# An antibody Fv against a Porphyromonas DUF721 domain-containing protein

Target, a DUF721 domain-containing protein from Porphyromonas: MEKSEIQKVDQVIRAWLEDEPLMYERLLEVEALEALPQVLGPLYKFLGRSRIHDGVLYLTFNSSVVRSQLSNNKAELLLRLNTAVGAELIRQIVFL

Starting antibody Fv: VH: QVQLVQSGAEVKKPGSSVKVSCKASGYTFRDRMIHWVRQAPGQGLEWMGIISPGLRLTYYNQRFKGRVTITADESTSTAYMELSSLRSEDTAVYYCARQDHYRNAFAYWGQGTLVTVSS VL: DIVMTQTPLSLSVTPGQPASISCRSSQSLLVGIGISLLHWYLQKPGQSPQLLIYKASNRLSGVPDRFSGSGSGTDFTLKISRVEAEDVGVYYCMQAWELLRTFGQGTKLEIK

Predicted complex (target, then binder):
Amino acid sequence: MEKSEIQKVDQVIRAWLEDEPLMYERLLEVEALEALPQVLGPLYKFLGRSRIHDGVLYLTFNSSVVRSQLSNNKAELLLRLNTAVGAELIRQIVFL
Amino acid sequence: QVQLVQSGAEVKKPGSSVKVSCKASGYTFRDRMIHWVRQAPGQGLEWMGIISPGLRLTYYNQRFKGRVTITADESTSTAYMELSSLRSEDTAVYYCARQDHYRNAFAYWGQGTLVTVSS
Amino acid sequence: DIVMTQTPLSLSVTPGQPASISCRSSQSLLVGIGISLLHWYLQKPGQSPQLLIYKASNRLSGVPDRFSGSGSGTDFTLKISRVEAEDVGVYYCMQAWELLRTFGQGTKLEIK
């Protein structure tokens, strides 16, 4: 199956189930992680690992200054990520 | 079927406040962001702010200089927008809109609430 | 703020003829691989805005296929292949790249 055919099928599935976000939780998690470059902007280059488990976003950074700065702005970061996926997917952010 | 029903039109005096309600139905209220958009007579659309209803997180357009407050009541599935220190320039139709998750757009809008500010 | 600029601001079209509306953003609206967070709305007289096109080129279910969206990054176009009387209203583009949504000024479509 070519890449364009896979993207078309994925878009159709998402459109059919647009109003059922809980059935798409894993897809929303992928979208939220893919939004990190845009949400973090220049700070994205300091990002180490990222993963979502049970509504919690875990992030590591290779700069303690960046980690501290983002930890002081958790509320806005949380809102930006959930807005990127259009649902209250992430309830908490944890810096490791 | 998703539906957003807003409170009725209001006439206000300069310096007062208005609180517009937006009752949501047809989906799980806490799961989706609600945006507020206004439109002055004969003018374009102006985004006012957003609320994440379950987390009660908000973000506002700085053009309103702290005059806007958006809240949500999960028990009634209702979002509210309050605009304080009203001026004649605040005369507009005020809309609530629900954000789509996949589409990332506003497929669902309230019917609009006309707020008229006059002395 | 991301500034959205629409041209033209007013458009008068003979029924059955094509129409084209341009929307330009002050910065790129790209996210991920080739997705632009640019949406098109139509506001018919006396109505709330209605979504036509999402993510630059995706037609919402129920929107006639004479509407199409194109473009990426900063430059976007909405085309109507054959304008009909029901298409009258004001068309808006909106960026959703950041929390602060911004709209274009609107393009009023009228029938000649």
């Amino acid at each position: 199956m070519e890449k364009s055919e896979i993207q078309k099928v994925d878009q159709v599935i998402r459109a059919w189930l647009e109003d059922e976000p809980l059935m798409y939780e894993r897809l929303l998690e992928v979208e939220a992680l893919e939004a990190l470059p845009q949400v973090l902007g220049p700070l994205y280059k300091f990002l180490g690992r990222s993963r979502i488990h049970d509504g919690v976003l875990y992030l590591t950074f290779n700069s303690s200054v960046v980690r501290s700065q983002l930890s002081n702005n958790k509320a806005e970061l949380l809102l930006r990520l959930n807005t990127a996926v259009g649902a209250e997917l992430i309830r908490q952010i944890v810096f490791l | 079927q998703v539906q957003l029903v807003q409170s009725g039109a209001e006439v206000k005096k300069p310096g007062s406040s208005v609180k517009v309600s937006c009752k949501a139905s047809g989906y799980t209220f806490r799961d989706r962001m609600i945006h507020w958009v206004r439109q002055a007579p004969g003018q374009g659309l102006e985004w006012m702010g957003i609320i994440s209803p379950g987390l009660r997180l908000t973000y506002y357009n700085q053009r309103f200089k702290g005059r806007v407050t958006i809240t949500a009541d999960e028990s009634t599935s209702t979002a509210y927008m309050e605009l304080s220190s009203l001026r004649s320039e605040d005369t507009a139709v005020y809309y609530c809109a629900r954000q789509d998750h996949y589409r990332n757009a506003f497929a669902y809008w309230g019917q609009g609430t006309l707020v008229t500010v006059s002395s | 703020d991301i500034v959205m600029t629409q041209t033209p601001l007013s458009l008068s079209v003979t029924p059955g003829q094509p129409a084209s509306i341009s929307c330009r953003s002050s910065q790129s609206l790209l996210v991920g691989i080739g997705i632009s967070l640019l949406h098109w709305y139509l506001q018919k007289p006396g109505q709330s805005p209605q979504l036509l096109i999402y993510k630059a080129s995706n037609r919402l279910s129920g929107v006639p296929d004479r509407f199409s969206g194109s473009g990426s990054g900063t430059d976007f176009t909405l085309k109507i292949s054959r304008v009909e009387a029901e298409d009258v209203g004001v068309y808006y583009c909106m960026q959703a790249w950041e929390l602060l949504r911004t709209f274009g000024q609107g393009t009023k479509l009228e029938i000649k």

The prefixes H: and L: mark the binder's heavy and light chains, and target residues have no prefix. Numbering is sequential along each chain. All structures and binding outcomes here are computed, not measured.

The site is largely helical. At the start, CDR-H2 and CDR-L3 cover the helix from Ala75 to Thr83, and CDR-H1 and CDR-H2 surround Glu88 in the following loop. CDR-H3 gathers around Glu18, while the light chain meets Gln38.

## The loops facing Glu18 and Glu88

Trial 1 mutates H:Thr58 to Ala and H:Tyr102 to Thr, which is predicted to make the starting design bind far worse. H:Thr58 only grazes Leu79, but the tyrosine rests against Gln11 and Arg14, and threonine is probably too short to replace it. The variant has no reliable pose, so its contacts are unknown.

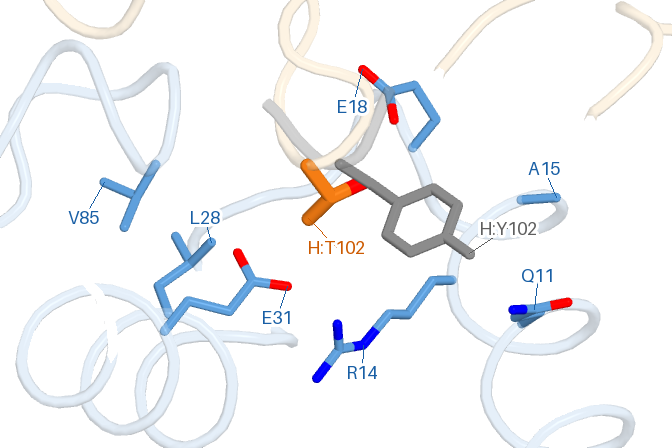
H:Tyr102 to Thr, overlaid on the earlier pose near Gln11, Arg14 and Glu18, with the old side chain gray, the new one orange and target residues blue. Dashes in these pictures mark polar contacts in a single prediction; the discussion ignores those that don't recur across predictions.

Trial 2 combines H:Gly54 to Asn, H:Leu55 to Arg, H:His101 to Leu and L:Trp97 to Gln, pushing predicted binding sharply downward. The original residues all make backbone hydrogen bonds, to Glu88, Glu18 or Gln38. H:Leu55 also lies against Leu78 and Arg91, where an arginine might be repelled. With four mutations and no dependable model of the complex, the cause stays open.

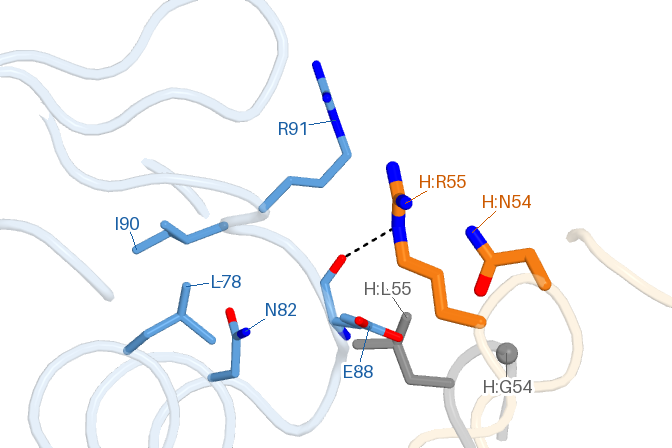
H:Leu55 to Arg and H:Gly54 to Asn beside Leu78, Glu88 and Arg91.

Following H:Thr58 to Leu and H:Asp100 to Gln in trial 3, the complex shows greatly impaired predicted binding. The aspartate sits near the like-charged Glu18, so a neutral amide might be expected to help. Yet the variant cannot be placed with confidence, and the old contacts do not explain why.

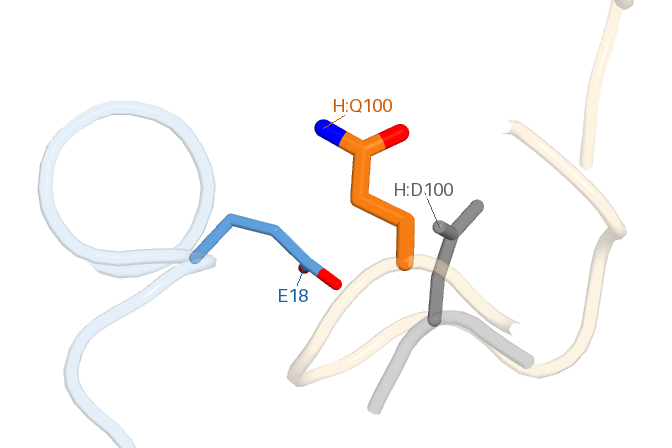
H:Asp100 to Gln, overlaid on the earlier pose beside Glu18.

In trial 4, H:Arg98 to Ser and H:Asp100 to Tyr make the Fv a far worse predicted binder. The pair removes both a positive charge at the edge of Asp19 and the acid near Glu18. The new arrangement is uncertain, but the original residues may help shape CDR-H3. The starting design remains the running best.

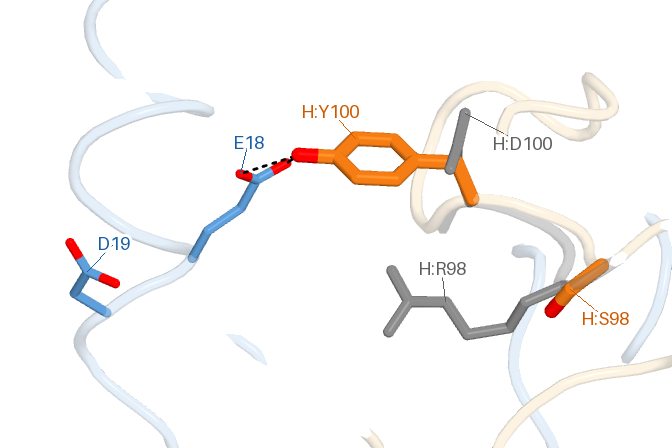
H:Asp100 to Tyr and H:Arg98 to Ser near Glu18 and Asp19.

## CDR-H1 and the tip of CDR-H3

Trial 5, H:Asp31 to Asn with L:Ile33 to Val, pushes computed binding upward. H:Asn31 keeps the backbone hydrogen bond with Glu88 and adds contact with Leu22, while L:Val33 gives up a faint contact with Lys3. Elsewhere, H:Tyr59 meets Glu76 and H:Arg103 forms a salt bridge with Glu18. Removing an acid near Glu88 plausibly helps, although neither mutation is tested alone. Both are carried forward.

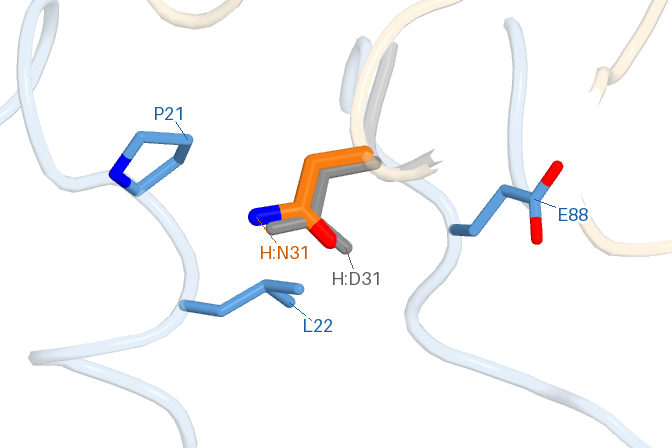
H:Asp31 to Asn with Pro21, Leu22 and Glu88.

After H:Tyr59 to Trp and H:Tyr102 to Gln in trial 6, modelled binding is severely impaired. The tyrosines lie against Glu76 and Arg14, respectively, and no trustworthy pose emerges for their replacements. As in trial 1, losing the ring of H:Tyr102 may contribute.

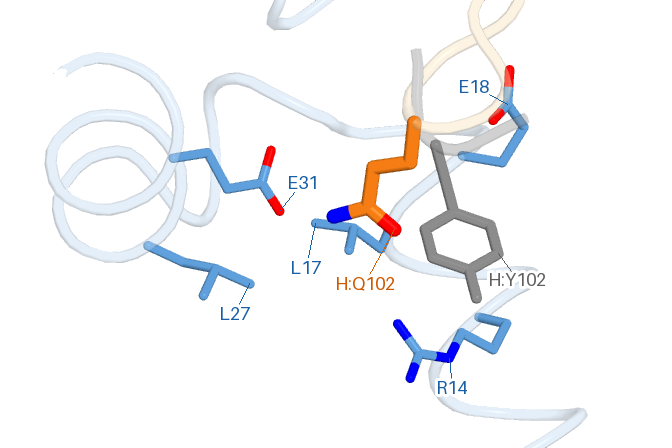
H:Tyr102 to Gln, overlaid on the earlier pose near Arg14, Glu18 and Leu27.

Trial 7 changes H:Gln99 to Asn and H:Tyr102 to Lys, and the Fv is expected to bind far worse. H:Gln99 hydrogen-bonds to the Thr83 backbone, which the shorter asparagine may not reach, and lysine would bring positive charge toward Arg14. Both readings rest on the old contacts, since the new ones are unresolved.

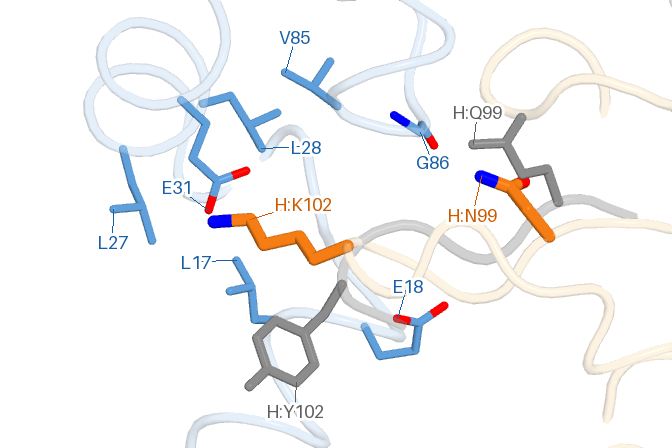
H:Tyr102 to Lys and H:Gln99 to Asn, overlaid on the earlier pose near Glu18, Leu28 and Val85.

In trial 8, H:Asp100 to Glu, H:His101 to Pro, H:Tyr102 to Phe and L:Gly32 to Ser move predicted binding upward. All three heavy-chain positions give up their contacts with Glu18. H:Glu100 brushes Val85 and Gly86, and H:Pro101 rests on Tyr24. H:Phe102 nestles among Arg14, Tyr24, Leu27 and Leu28, with a backbone hydrogen bond to Val85. L:Ser32, like the glycine, makes no lasting contact.

A ring without a hydroxyl probably suits this largely nonpolar patch, and proline may steady the loop, but their effects cannot be separated. H:Asn104 also gains a hydrogen bond to the Ala84 backbone, whereas H:Arg32 loses its bonds to Glu18 and H:Arg103 approaches the like-charged Arg14. All four mutations enter the running best.

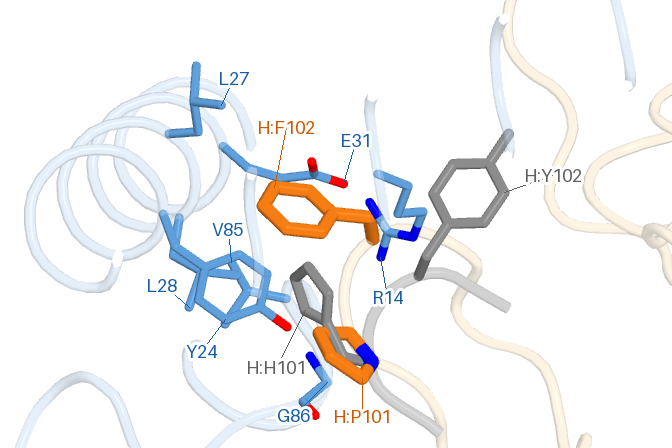
H:His101 to Pro and H:Tyr102 to Phe among Arg14, Tyr24, Leu27, Leu28 and Val85.

## The face from Glu76 to Glu88

Following H:Gly54 to Ala and H:Tyr59 to Arg in trial 9, the complex shows much weaker computed binding. The arginine gains a salt bridge with Glu76. However, alanine touches Glu88 without the glycine's backbone hydrogen bond, H:Leu55 loses its hold on Glu88, and H:Leu57 leaves Leu78. The new charge pair apparently cannot offset this loosening of CDR-H2.

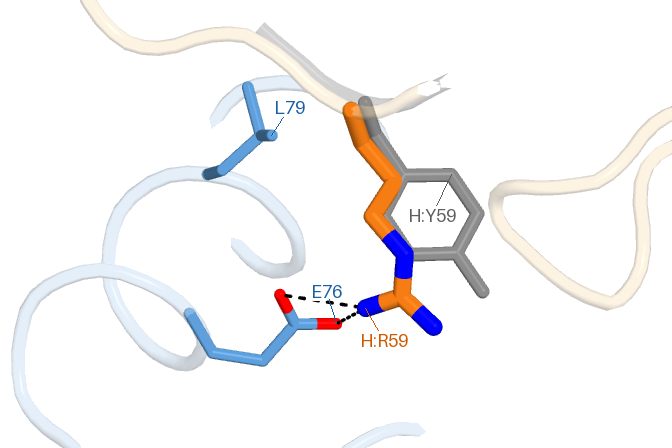
H:Tyr59 to Arg beside Glu76 and Leu79.

Trial 10 pairs H:Ile50 to Ser with L:Leu99 to Glu, making predicted binding far worse. Both original side chains cover Thr83, and the leucine also reaches Leu79 and Arg80. No reliable pose results, possibly because polar replacements strip the nonpolar cover from this helix.

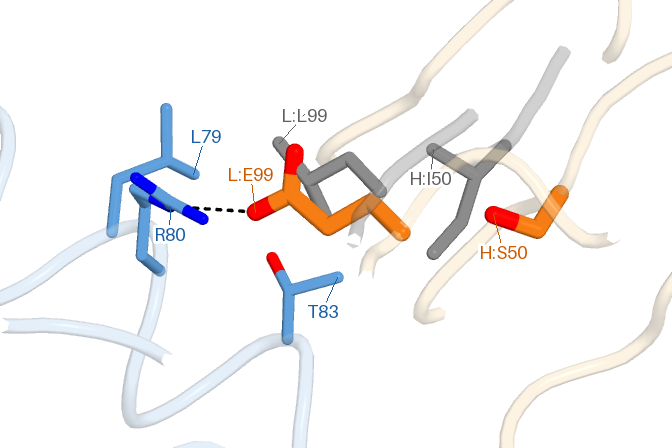
L:Leu99 to Glu and H:Ile50 to Ser near Leu79, Arg80 and Thr83.

In trial 11, H:Gly54 to Arg and L:Leu37 to Tyr drive modelled binding steeply downward. The arginine keeps the backbone bond to Glu88 and lies against it, while the tyrosine only skims Gln38 and Ala84. As in trial 9, H:Leu55 loses both its hydrogen bond and its packing with Glu88, suggesting that a side chain in place of H:Gly54 displaces its neighbour.

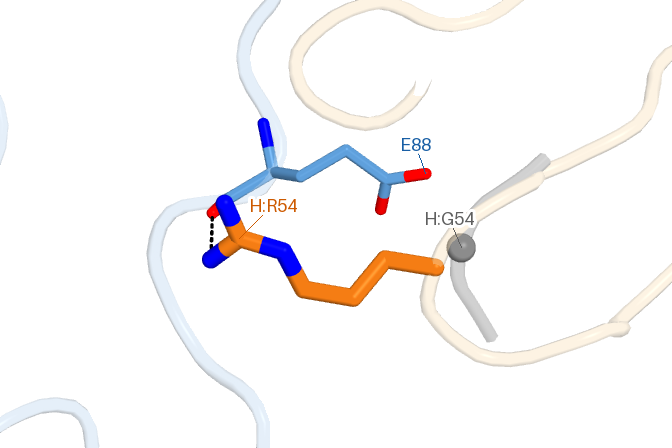
H:Gly54 to Arg beside Glu88.

## The helix end at Thr83 to Gly86 and its surroundings

With H:Met33 to Leu and L:Trp97 to Phe in trial 12, predicted binding is essentially unchanged. Leucine keeps contact with Gly86 and trades Asn82 and Ala87 for Thr83. Phenylalanine retains the backbone bond to Gln38 but not the larger ring's packing, and L:Tyr54 loses a hydrogen bond to Asp10. The variant is set aside.

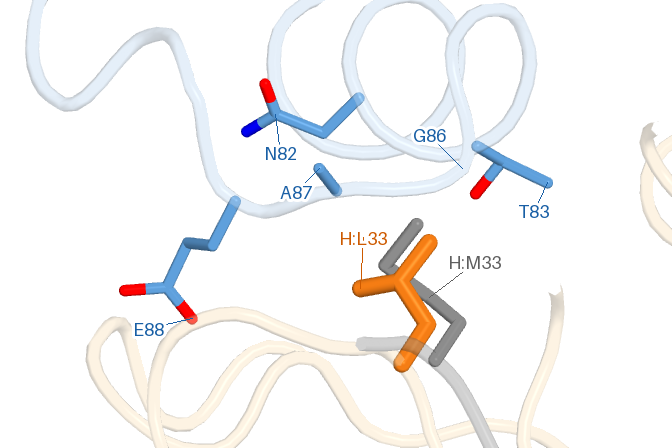
H:Met33 to Leu with Asn82, Thr83, Gly86 and Ala87.

Trial 13 introduces H:Gln99 to Ser, H:Phe102 to Tyr, L:Ser32 to His and L:Trp97 to Leu, which make the Fv bind far worse in the prediction. Serine may fall short of the Thr83 backbone, the restored hydroxyl may fit poorly near Leu27 and Leu28, and leucine offers Gln38 less surface. Without a dependable pose, these remain possibilities.

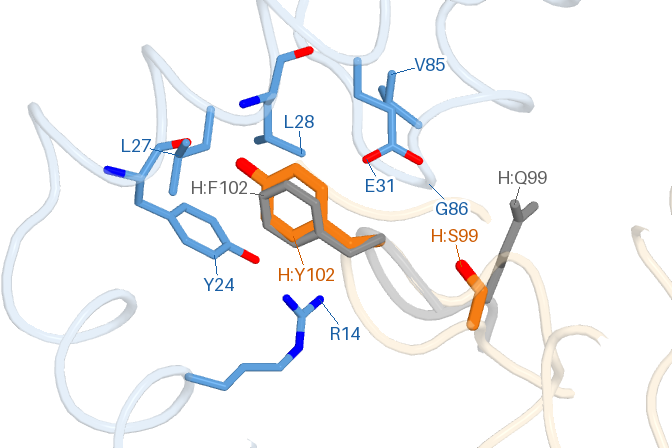
H:Phe102 to Tyr and H:Gln99 to Ser, overlaid on the earlier pose near Tyr24, Leu27, Leu28 and Gly86.

Trial 14, H:Gly54 to His with H:Asn104 to Trp, sends expected binding far downward. The glycine bonds to Glu88, and the asparagine to the backbone of Thr83 and Ala84. Bulky rings could crowd either close approach, though the variant's placement is uncertain.

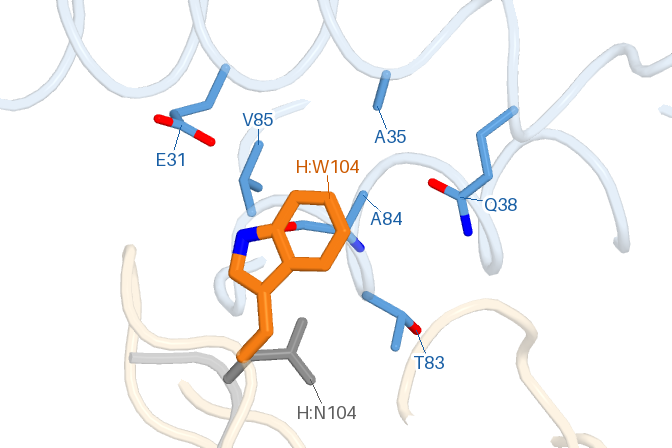
H:Asn104 to Trp near Glu31, Thr83, Ala84 and Val85.

Following H:Asn31 to Leu and H:Met33 to Val in trial 15, computed binding is greatly impaired. H:Leu31 preserves the backbone bond with Glu88, but H:Val33 reaches only Gly86, leaving Asn82 and Ala87. Hydrogen bonds from H:Asn104 to Ala84 and L:Tyr54 to Asp10 also disappear. Valine may be too short, or leucine ill-suited to its polar setting.

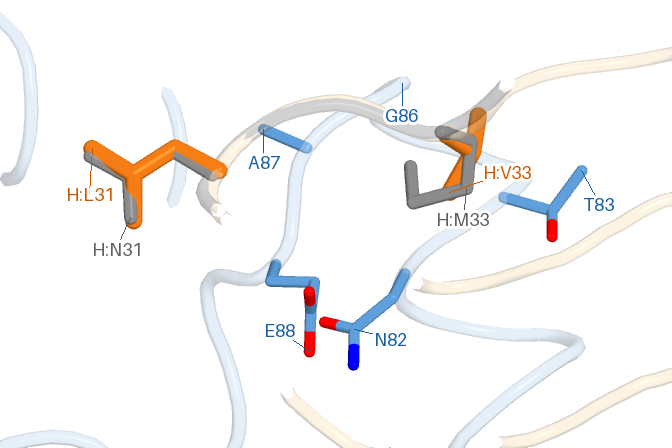
H:Met33 to Val and H:Asn31 to Leu near Asn82, Gly86, Ala87 and Glu88.

In trial 16, H:Met33 to Leu and H:Ala107 to Gly make the Fv a better predicted binder. Leucine again sits on Thr83 and Gly86, and H:Asn104 loses its bond to Ala84. Neither H:Ala107 nor H:Gly107 has a steady contact with the target. Because the same leucine brings no net gain in trial 12, either the glycine helps indirectly or L:Trp97 to Phe masks a benefit there. Both mutations join the running best.

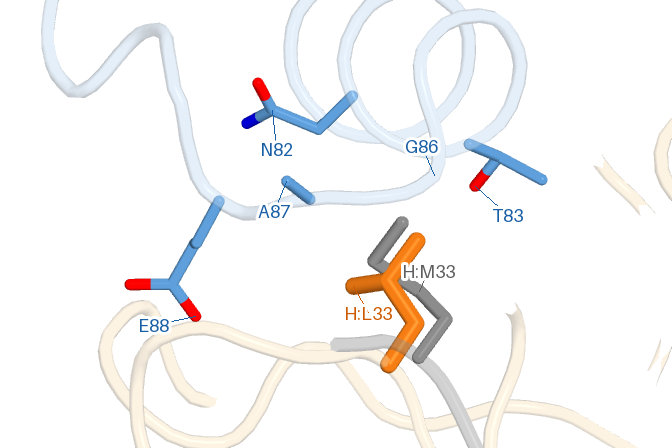
H:Met33 to Leu beside Thr83, Gly86 and Ala87.

Trial 17 combines H:Arg30 to Gly, H:Ile50 to Phe, H:Tyr59 to Leu and L:Arg101 to Lys, pushing predicted binding strongly downward. Glycine cannot keep the H:Arg30 salt bridge with Glu88, and phenylalanine may crowd Thr83. The other two positions have only marginal contacts beforehand. No reliable pose is available to distinguish these effects.

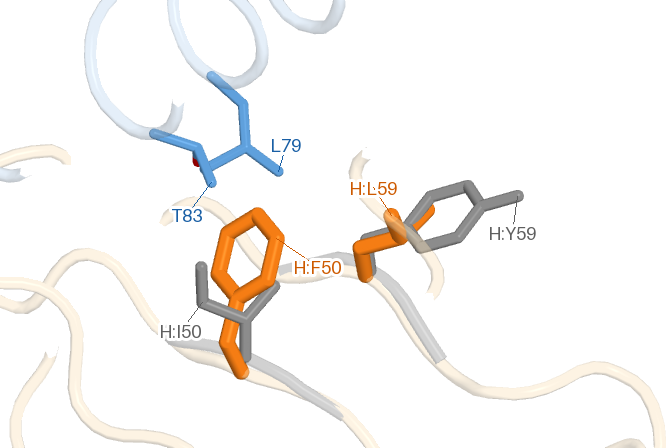
H:Ile50 to Phe and H:Tyr59 to Leu, overlaid on the earlier pose near Leu79 and Thr83.

After H:Arg30 to Ser and H:Ser52 to Thr in trial 18, the complex shows much poorer modelled binding. H:Ser30 avoids the like charge of Arg91 but reduces the Glu88 salt bridge to a glancing contact. H:Thr52 keeps the hydrogen bond to Glu88 and presses against it, while H:Leu55 loses its packing there. The missing charge, the added methyl group or both may be responsible.

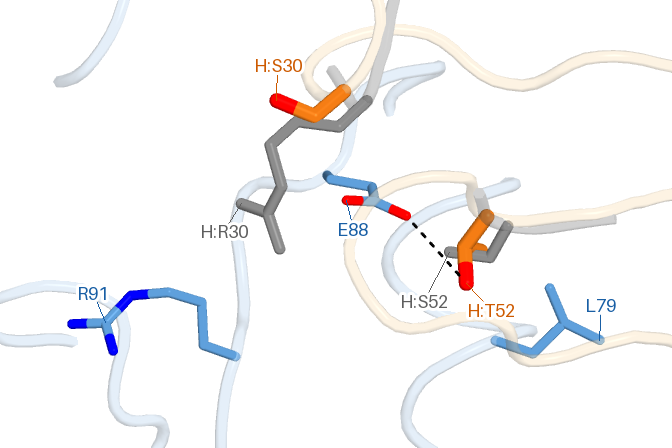
H:Ser52 to Thr and H:Arg30 to Ser with Leu79, Glu88 and Arg91.

## The whole interface

The overall best comes from trial 16 and is predicted to bind far better than the start, with a confidently modelled interface. It carries H:Asp31 to Asn, H:Met33 to Leu, H:Asp100 to Glu, H:His101 to Pro, H:Tyr102 to Phe, H:Ala107 to Gly, L:Gly32 to Ser and L:Ile33 to Val.

Final design: VH: QVQLVQSGAEVKKPGSSVKVSCKASGYTFRNRLIHWVRQAPGQGLEWMGIISPGLRLTYYNQRFKGRVTITADESTSTAYMELSSLRSEDTAVYYCARQEPFRNAFGYWGQGTLVTVSS VL: DIVMTQTPLSLSVTPGQPASISCRSSQSLLVSVGISLLHWYLQKPGQSPQLLIYKASNRLSGVPDRFSGSGSGTDFTLKISRVEAEDVGVYYCMQAWELLRTFGQGTKLEIK

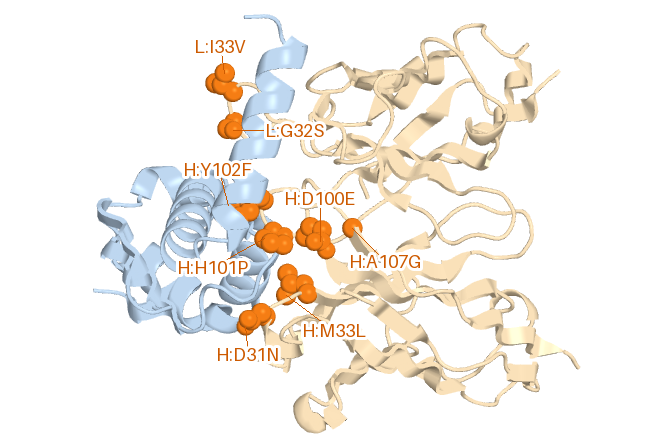
The final complex, with the target pale blue, the binder pale orange and side chains that differ from the start as orange spheres.

The predictions favor three anchors, although every trial changes several residues at once. At Glu88, they favor a positive charge from H:Arg30, a small hydroxyl from H:Ser52, and backbone hydrogen bonds from H:Asn31, H:Gly54 and H:Leu55. From Ala75 to Gly86, they favor aliphatic cover by H:Leu33, H:Ile50, H:Leu57 and L:Leu99, with the amide of H:Gln99 reaching the Thr83 backbone. On the patch formed by Tyr24, Leu27 and Leu28, they favor the nonpolar rings of H:Pro101 and H:Phe102. Further support comes from L:Val31 and L:Trp97 against Gln38, and a salt bridge from L:Lys55 to Glu31.

The predictions disfavor variants that replace H:Gly54 with anything larger, remove the charge of H:Arg30, shorten H:Gln99, lose the aromatic ring at heavy-chain position 102, or put polar side chains in place of H:Ile50 and L:Leu99.